The target, a rhodanese domain-containing protein from a Porticoccaceae bacterium (possibly one domain of it), had this sequence: MDYLNLENLKLLSSHLKIIDLRHPNEASSLRINQKNIEVLSIPYYLLKTNLSNLNKETHYALYCKDGIMSRLQAGILKDKGFTKISVIRDLSEQT

The starting binder was a nanobody of 119 residues: QVKLEESGGGLVQAGRSLRLSCAASEHTFSDYYMGWFRQAPGKERESVAVIEPSGSKPSYADSVKGRFTISRDNAKKTLYLQMNSLKPEDTAVYYCAAFKLEELVIDSWGQGTQVTVSS

Backbone model:
């Protein structure tokens, strides 16, 4: 599978933002935060309480470790009117 | 899956220009983000430029910013890369690629076109 890697996602920094859905402990052990890529740390269990802080005109790419929670949360966001949603498969293996 | 074919590569002197084209076979071309990537001998393939489905919001690698221009013509199902002020460091095989932001996975690659810039 030819996933877009972190360097490719830097070119998309004006096209999308990353939401890291991982628990803070996992997020601190593997940081996605690069100076050219905006990453929002919003654990999956806080996503619904943060919906009013998200912009429906912004494309959000959701990340979690194995992609399961990202796909579930993407479905929920789409049902809430966020039509610009992506799922990131595995950034941790593409440094 | 969209099928892609690059053309327009060649041997050119530094400071000159080339225009690459990438022809797509499918009407779904307009659904894709498109990008140009390049791979020099002994190096990993790197992204050069990307453009959204509508043809707006082009983005460029720092090494080509100001010299290269990506564009697309959705009616002709064609992606372009205008490469001005070419440098020997731009020597590589250039690939066009199609992806959707929903998956962040390259759906299709072209076969590549060689660009060689001599000093």
């Amino acid at each position: 599978m030819d996933y877009l890697n972190l360097e490719n996602l830097k070119l998309l920094s004006s096209h999308l933002k990353i939401i890291d859905l991982r628990h803070p402990n996992e997020a601190s052990s593997l940081r996605i935060n690069q100076k050219n890529i905006e990453v929002l740390s919003i654990p999956y269990y806080l996503l619904k309480t943060n919906l009013s802080n998200l912009n429906k005109e912004t494309h959000y790419a959701l990340y979690c470790k194995d992609g399961i929670m990202s796909r579930l949360q993407a479905g929920i966001l789409k049902d809430k009117g966020f039509t610009k949603i992506s799922v990131i498969r595995d950034l941790s293996e593409q440094t | 899956q969209v099928k892609l074919e690059e053309s327009g590569g060649g041997l050119v002197q530094a400071g000159r220009s080339l225009r690459l084209s990438c022809a797509a076979s499918e009407h779904t071309f307009s659904d894709y983000y498109m990008g140009w990537f390049r791979q020099a001998p002994g190096k990993e393939r790197e992204s050069v430029a990307v453009i959204e489905p509508s043809g707006s919001k082009p983005s460029y690698a720092d090494s080509v910013k100001g010299r290269f221009t990506i564009s697309r013509d959705n009616a002709k199902k064609t992606l372009y890369l205008q490469m001005n002020s070419l440098k020997p460091e731009d020597t590589a095989v250039y690939y066009c690629a199609a992806f959707k932001l929903e998956e962040l996975v390259i759906d299709s690659w072209g076969q590549g076109t060689q660009v060689t810039v001599s000093s």

The site comprised the target's N-terminal segment, a short helix bearing Leu11 and Leu12, the following loop at His15, and a neighbouring surface around His59 and Ser86. The nanobody's CDR1 and CDR2 faced the helix and His15, while CDR3 ran along the N-terminal segment and reached Ser86. Residues are numbered sequentially along each chain, not by an antibody scheme. All structures were computer models, and all effects on binding were predicted from them rather than measured. Each design was made from, and compared with, the best one so far, called the template.

The first design changed Glu52 to Asp in CDR2, and predicted binding was improved. Glutamate had only grazed the target's His15, whereas aspartate packed against it. Being one methylene shorter, it probably fitted better beside the ring. This design became the template.

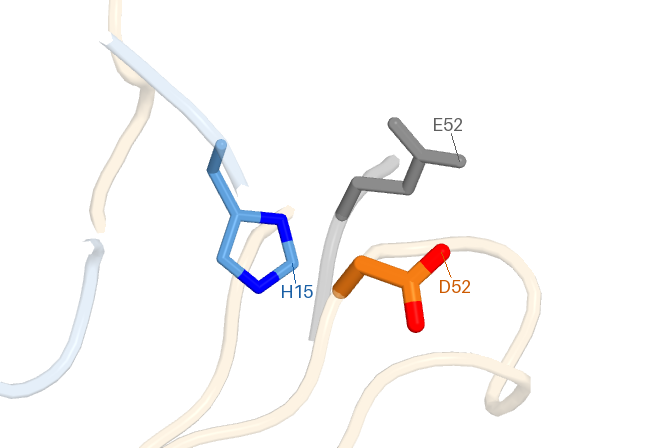
Glu52 to Asp beside target His15, with the old side chain in gray, the new one in orange and the target in blue. These views use one predicted model apiece and draw its polar contacts as dashes; the description keeps to bonds found in a majority of the models.

Changing Tyr33 to Gln in CDR1 made the modelled interaction much weaker. Tyrosine had packed on the target's Leu12 and His15 and hydrogen-bonded to the latter. With glutamine, the binder could not be placed reliably. A flexible amide can form hydrogen bonds but offers no broad, flat face for packing.

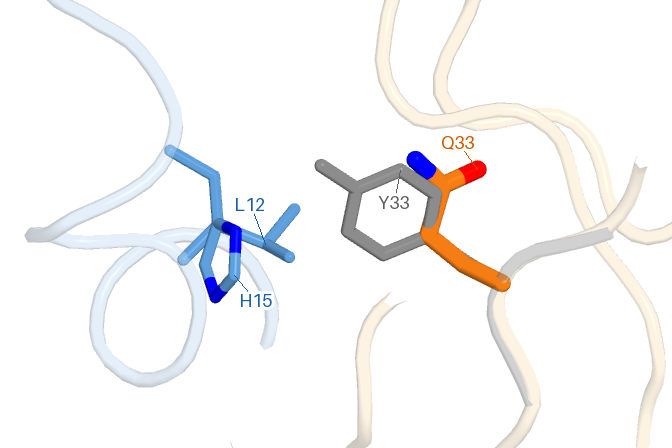
Tyr33 to Gln, laid onto the template's pose, with target Leu12 and His15.

Tyr33 to Val also had a strongly negative predicted effect, and gave no dependable model of the complex. Valine is hydrophobic, but was probably too short to span the target's Leu12 and His15 as the ring had.

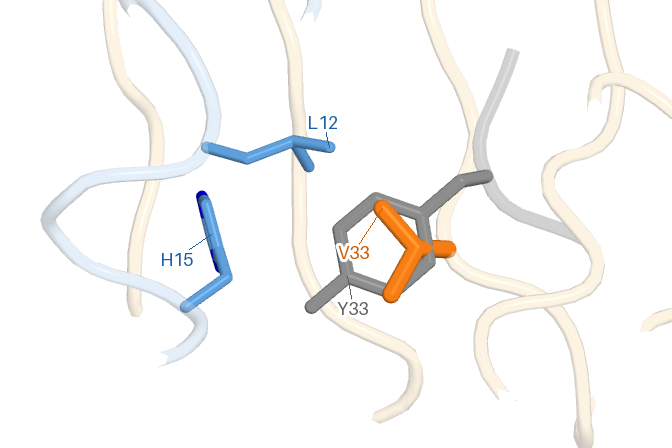
Tyr33 to Val, with target Leu12 and His15.

In CDR3, Leu104 to Val greatly reduced predicted binding. The leucine had formed a backbone-to-backbone hydrogen bond with the target's Leu4 and packed among its Leu4, Leu9, Ser86 and Ile88. The variant's position was uncertain, but valine, which is shorter and branches nearer the backbone, would plausibly leave this largely hydrophobic space underfilled.

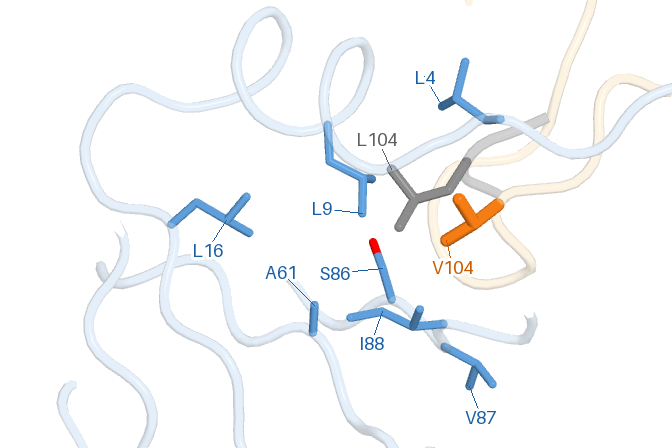
Leu104 to Val among target residues including Leu4, Leu9, Ser86 and Ile88.

The next design combined Lys57 to Tyr in CDR2 with Glu102 to Tyr in CDR3, and the modelled interaction became far weaker. Lys57 had packed on the target's His15 and made a backbone hydrogen bond with it, while Glu102 had only brushed the target's His59, Ile85 and Ser86. No convincing complex emerged, and either bulky ring could have been responsible.

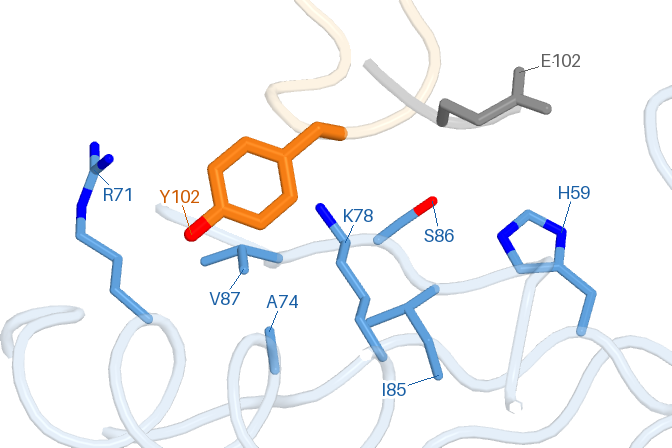
Glu102 to Tyr near target His59, Ile85 and Ser86.

Predicted binding was sharply reduced by Leu101 to Phe in CDR3. Leucine had lain against the target's Leu12 and His59, with backbone hydrogen bonds to His59 and Ser86. The variant found no well-defined placement, which suggested that a larger, rigid ring did not fit there.

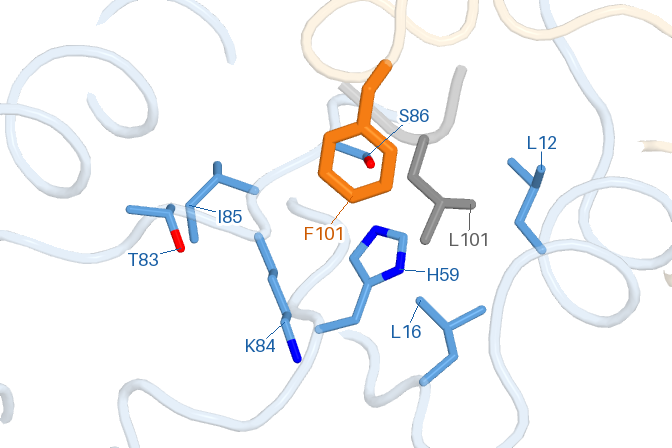
Leu101 to Phe, with target residues including Leu12, His59 and Ser86.

For Ile106 to Leu, also in CDR3, the predicted effect was strongly negative. Isoleucine had packed on the target's Asp2 and Leu4 and paired its backbone with Asp2, whereas the leucine variant could not be modelled with confidence. Since the two residues are isomers, shape was the likely cause: branching at the beta carbon favors the extended backbone that such pairing uses.

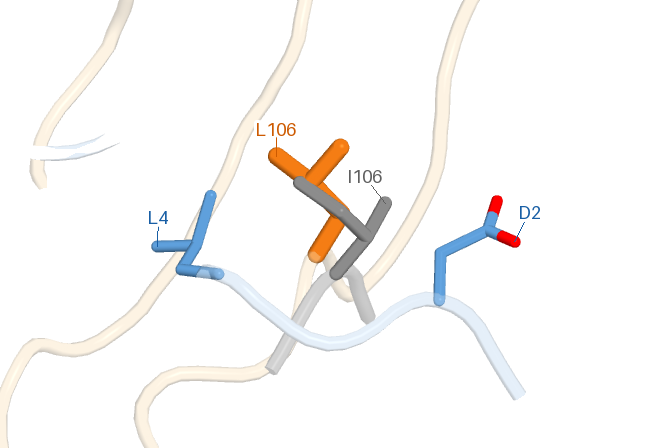
Ile106 to Leu beside target Asp2 and Leu4.

Pairing Tyr33 to Val with Ser59 to His in CDR2 left the modelled interaction much weaker. The binder's Ser59 had touched the target's Leu11 and hydrogen-bonded to its backbone. No reliable complex was obtained, but Val33 alone had done the same, so little could be learned about the histidine.

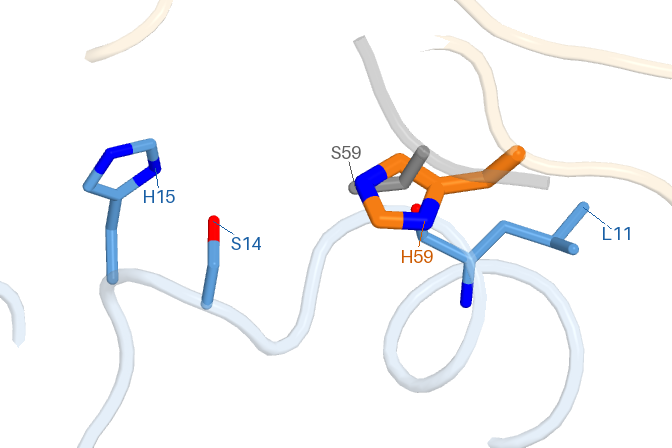
Ser59 to His in the binder, near target Leu11, Ser14 and His15.

Tyr33 to Phe was then combined with Val105 to Glu in CDR3, and predicted binding was improved. Phenylalanine kept the packing on the target's Leu12 and His15, although the hydrogen bonds from binder positions 33 and 57 to His15 were lost. Val105 had rested on the target's Asp2 and Tyr3; glutamate rested on Met1 and Tyr3 and added a salt bridge to the target's Arg89. The gain could not be assigned to either substitution, but the tyrosine hydroxyl appeared dispensable. Both were carried forward in the new template.

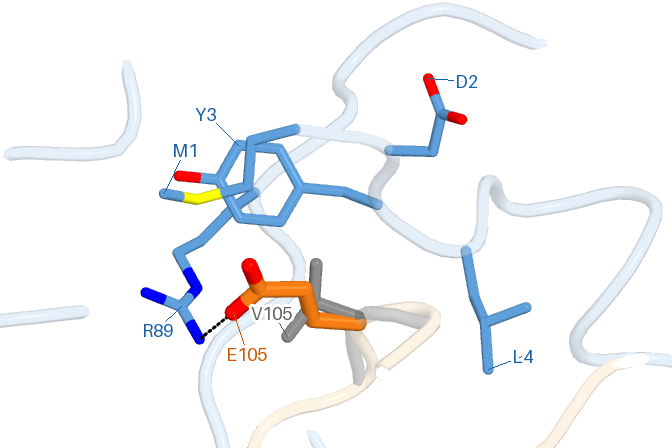
Val105 to Glu, with target Met1 to Leu4 and Arg89.

Phe33 to Trp, together with the reversion of Glu105 to Val, greatly reduced predicted binding. Tryptophan still packed on the target's Leu12 and His15, and valine on its Met1 and Tyr3. However, the salt bridge to Arg89 disappeared, as did the contact of the binder's Asp52 with His15. The larger indole may have crowded that region, though its effect was not tested alone.

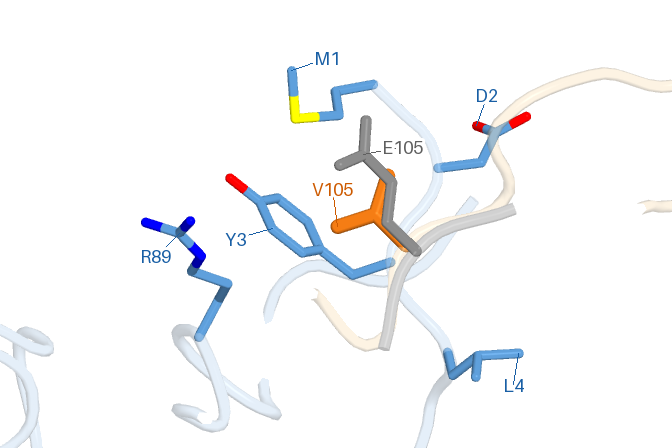
Glu105 to Val, with target Met1 to Leu4 and Arg89.

Leu101 to Phe was tried on this newer template, and its predicted effect was again strongly negative. Leucine's packing on the target's Leu12 and His59, and its backbone hydrogen bond to Ser86, gave way to an uncertain arrangement. A poor fit for the ring thus seemed likely in both backgrounds.

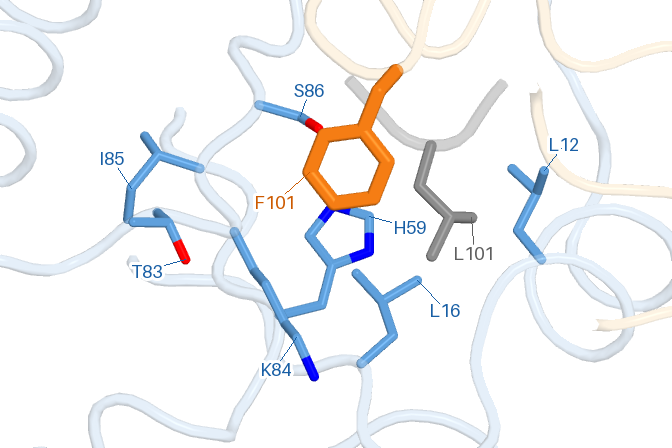
Leu101 to Phe in the newer template, with target residues including Leu12, His59 and Ser86.

With Glu105 to Met, predicted binding was essentially unchanged. Methionine kept the contacts with the target's Met1 and Tyr3 but could not form the salt bridge to Arg89; elsewhere, the binder's Ser47 gained a hydrogen bond to the target's Asn8. The salt bridge therefore seemed unnecessary, and the template kept Glu105.

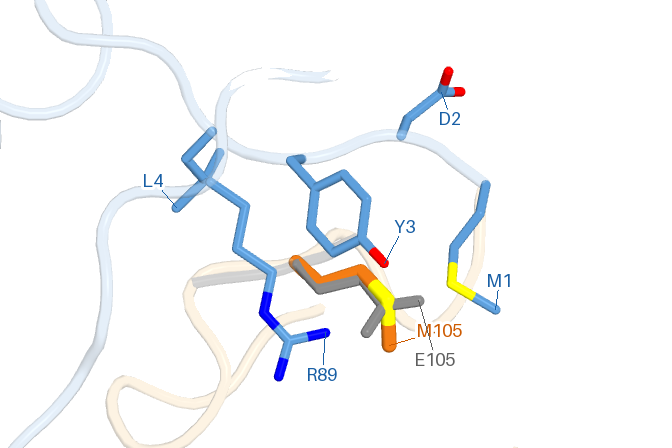
Glu105 to Met, with target Met1 to Leu4 and Arg89.

Two CDR3 substitutions, Phe99 to Tyr and Leu104 to Val, together made the modelled interaction far weaker. Phe99 had packed on the target's Leu4 and Leu12, and Leu104 in the adjoining hydrophobic space. The variant had no trustworthy placement. Because Val104 alone had already had that effect, the cost of a hydroxyl at position 99 remained unknown.

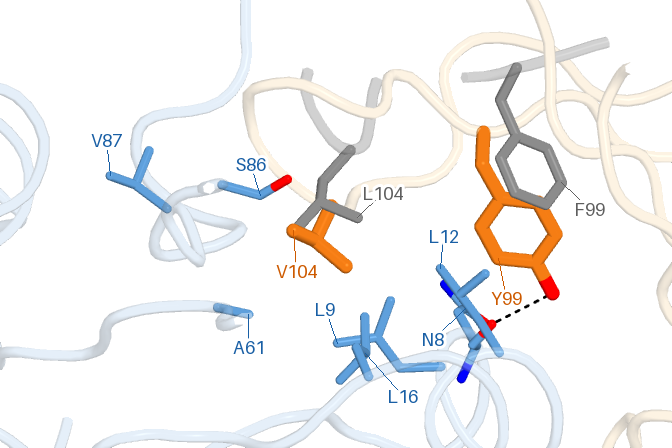
Leu104 to Val and Phe99 to Tyr, with target residues including Leu9, Leu12 and Ser86.

Changing Val50 to Phe in CDR2 made the modelled interaction stronger. Valine had reached only the target's Leu11, whereas the ring packed on Asn8, Leu11 and Leu12, probably covering helix surface that the smaller residue had left open. In the framework, Ser47 now packed on and hydrogen-bonded to the target's Asn8, and Asp62 formed a salt bridge with the target's Lys35. This design became the template.

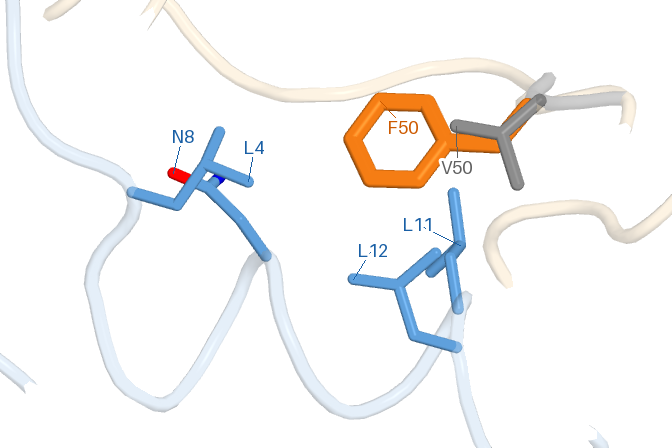
Val50 to Phe, with target Leu4, Asn8, Leu11 and Leu12.

Reversing a charge with Glu105 to Arg left predicted binding about the same. Arginine still packed on the target's Tyr3, but the salt bridge to Arg89 was lost. So were the binder's Asp62 salt bridge to Lys35 and its Glu103 backbone hydrogen bond to Arg89. These polar contacts apparently contributed little, perhaps because water competes well for such groups. The template was retained.

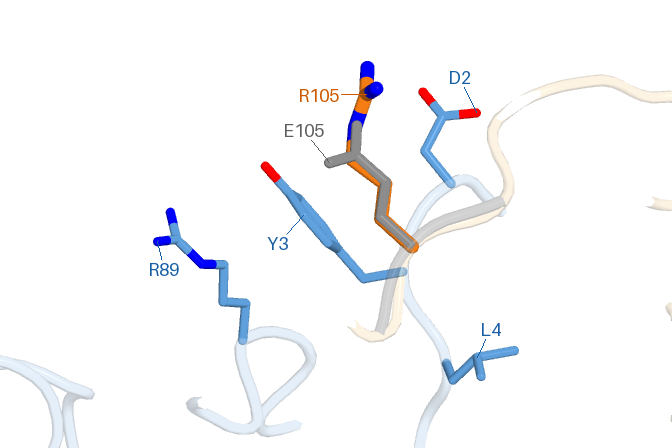
Glu105 to Arg, with target Asp2, Tyr3, Leu4 and Arg89.

Glu102 to Gln with Glu105 to Leu had a roughly neutral predicted effect. Glutamine, like glutamate, only skimmed the target's His59, Ile85 and Ser86. Leucine packed on the target's Met1, Asp2 and Tyr3, while the bonds from binder positions 103 and 105 to Arg89 were lost. Neither negative charge appeared essential, and neither substitution was kept.

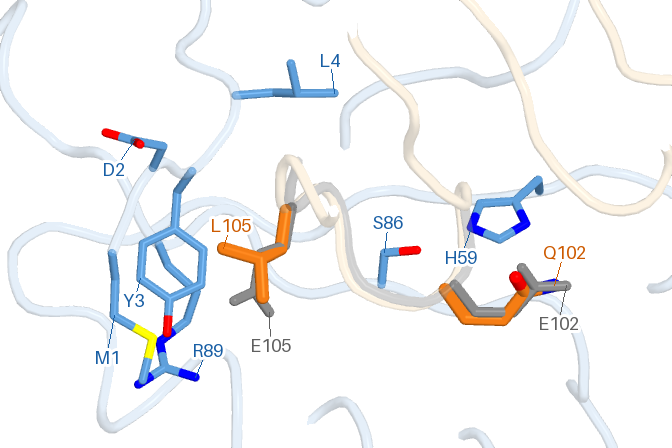
Glu105 to Leu and Glu102 to Gln, with target Met1 to Leu4, His59, Ser86 and Arg89.

Ile106 to Arg greatly reduced predicted binding. Isoleucine had paired with the backbone of the target's Asp2 and packed on Asp2 and Leu4; with arginine, no credible complex was found despite the nearby acidic residue. Like leucine, arginine lacks a beta branch, which again pointed to a need for isoleucine's shape.

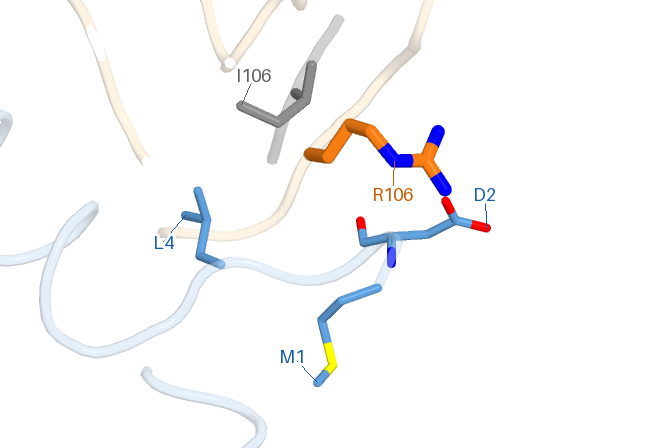
Ile106 to Arg beside target Met1, Asp2 and Leu4.

After Phe50 to Pro, the modelled interaction was much weaker. The ring that had covered the target's Asn8, Leu11 and Leu12 was gone, and the binder's placement became uncertain. Proline offers little reach and has no backbone amide hydrogen, so it may also have distorted the nanobody's own strand.

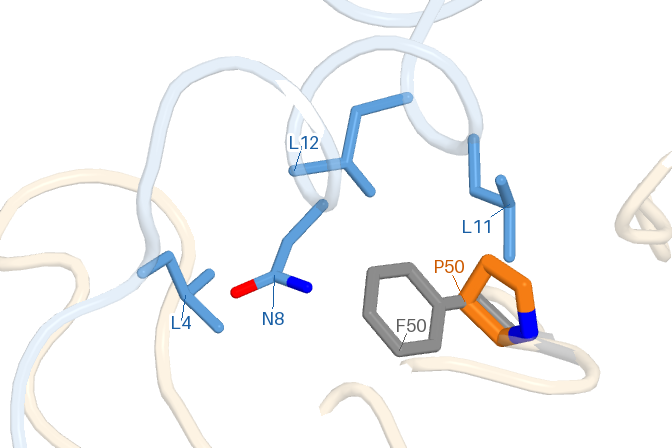
Phe50 to Pro, laid onto the template's pose, with target Leu4, Asn8, Leu11 and Leu12.

The best design overall carried Tyr33 to Phe, Val50 to Phe, Glu52 to Asp and Val105 to Glu. Its interface was modelled with confidence, and its predicted binding was greatly improved over the start. Its sequence was: QVKLEESGGGLVQAGRSLRLSCAASEHTFSDYFMGWFRQAPGKERESVAFIDPSGSKPSYADSVKGRFTISRDNAKKTLYLQMNSLKPEDTAVYYCAAFKLEELEIDSWGQGTQVTVSS

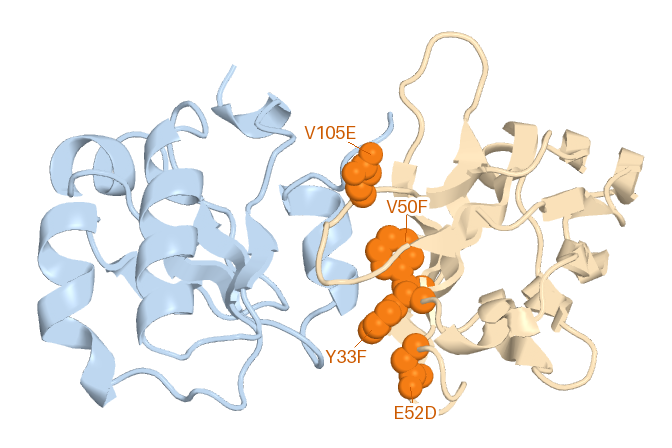
The final complex, with the target in pale blue, the binder in pale orange and the side chains that differ from the start as orange spheres.

For this target, the predictions favored close, mostly hydrophobic packing. Over the target's helix and His15, they favored phenylalanine at binder position 50, a single aromatic ring at 33 and the short aspartate at 52. In CDR3, they favored leucine at 101 against the target's Leu12 and His59, leucine at 104 against its Leu4, Ser86 and Ile88, and isoleucine at 106 against its Asp2 and Leu4, with the backbones of 104 and 106 paired to the target's N-terminal segment. The binder's Lys57, Ser59 and Phe99 also lay in the interface but were never changed alone. Position 105 accepted acidic, basic and hydrophobic side chains, and 102 accepted glutamine alongside Leu105. The substitutions to avoid, by these predictions, were glutamine or valine at 33, proline at 50, phenylalanine at 101, valine at 104, and leucine or arginine at 106, with tryptophan at 33 also suspect.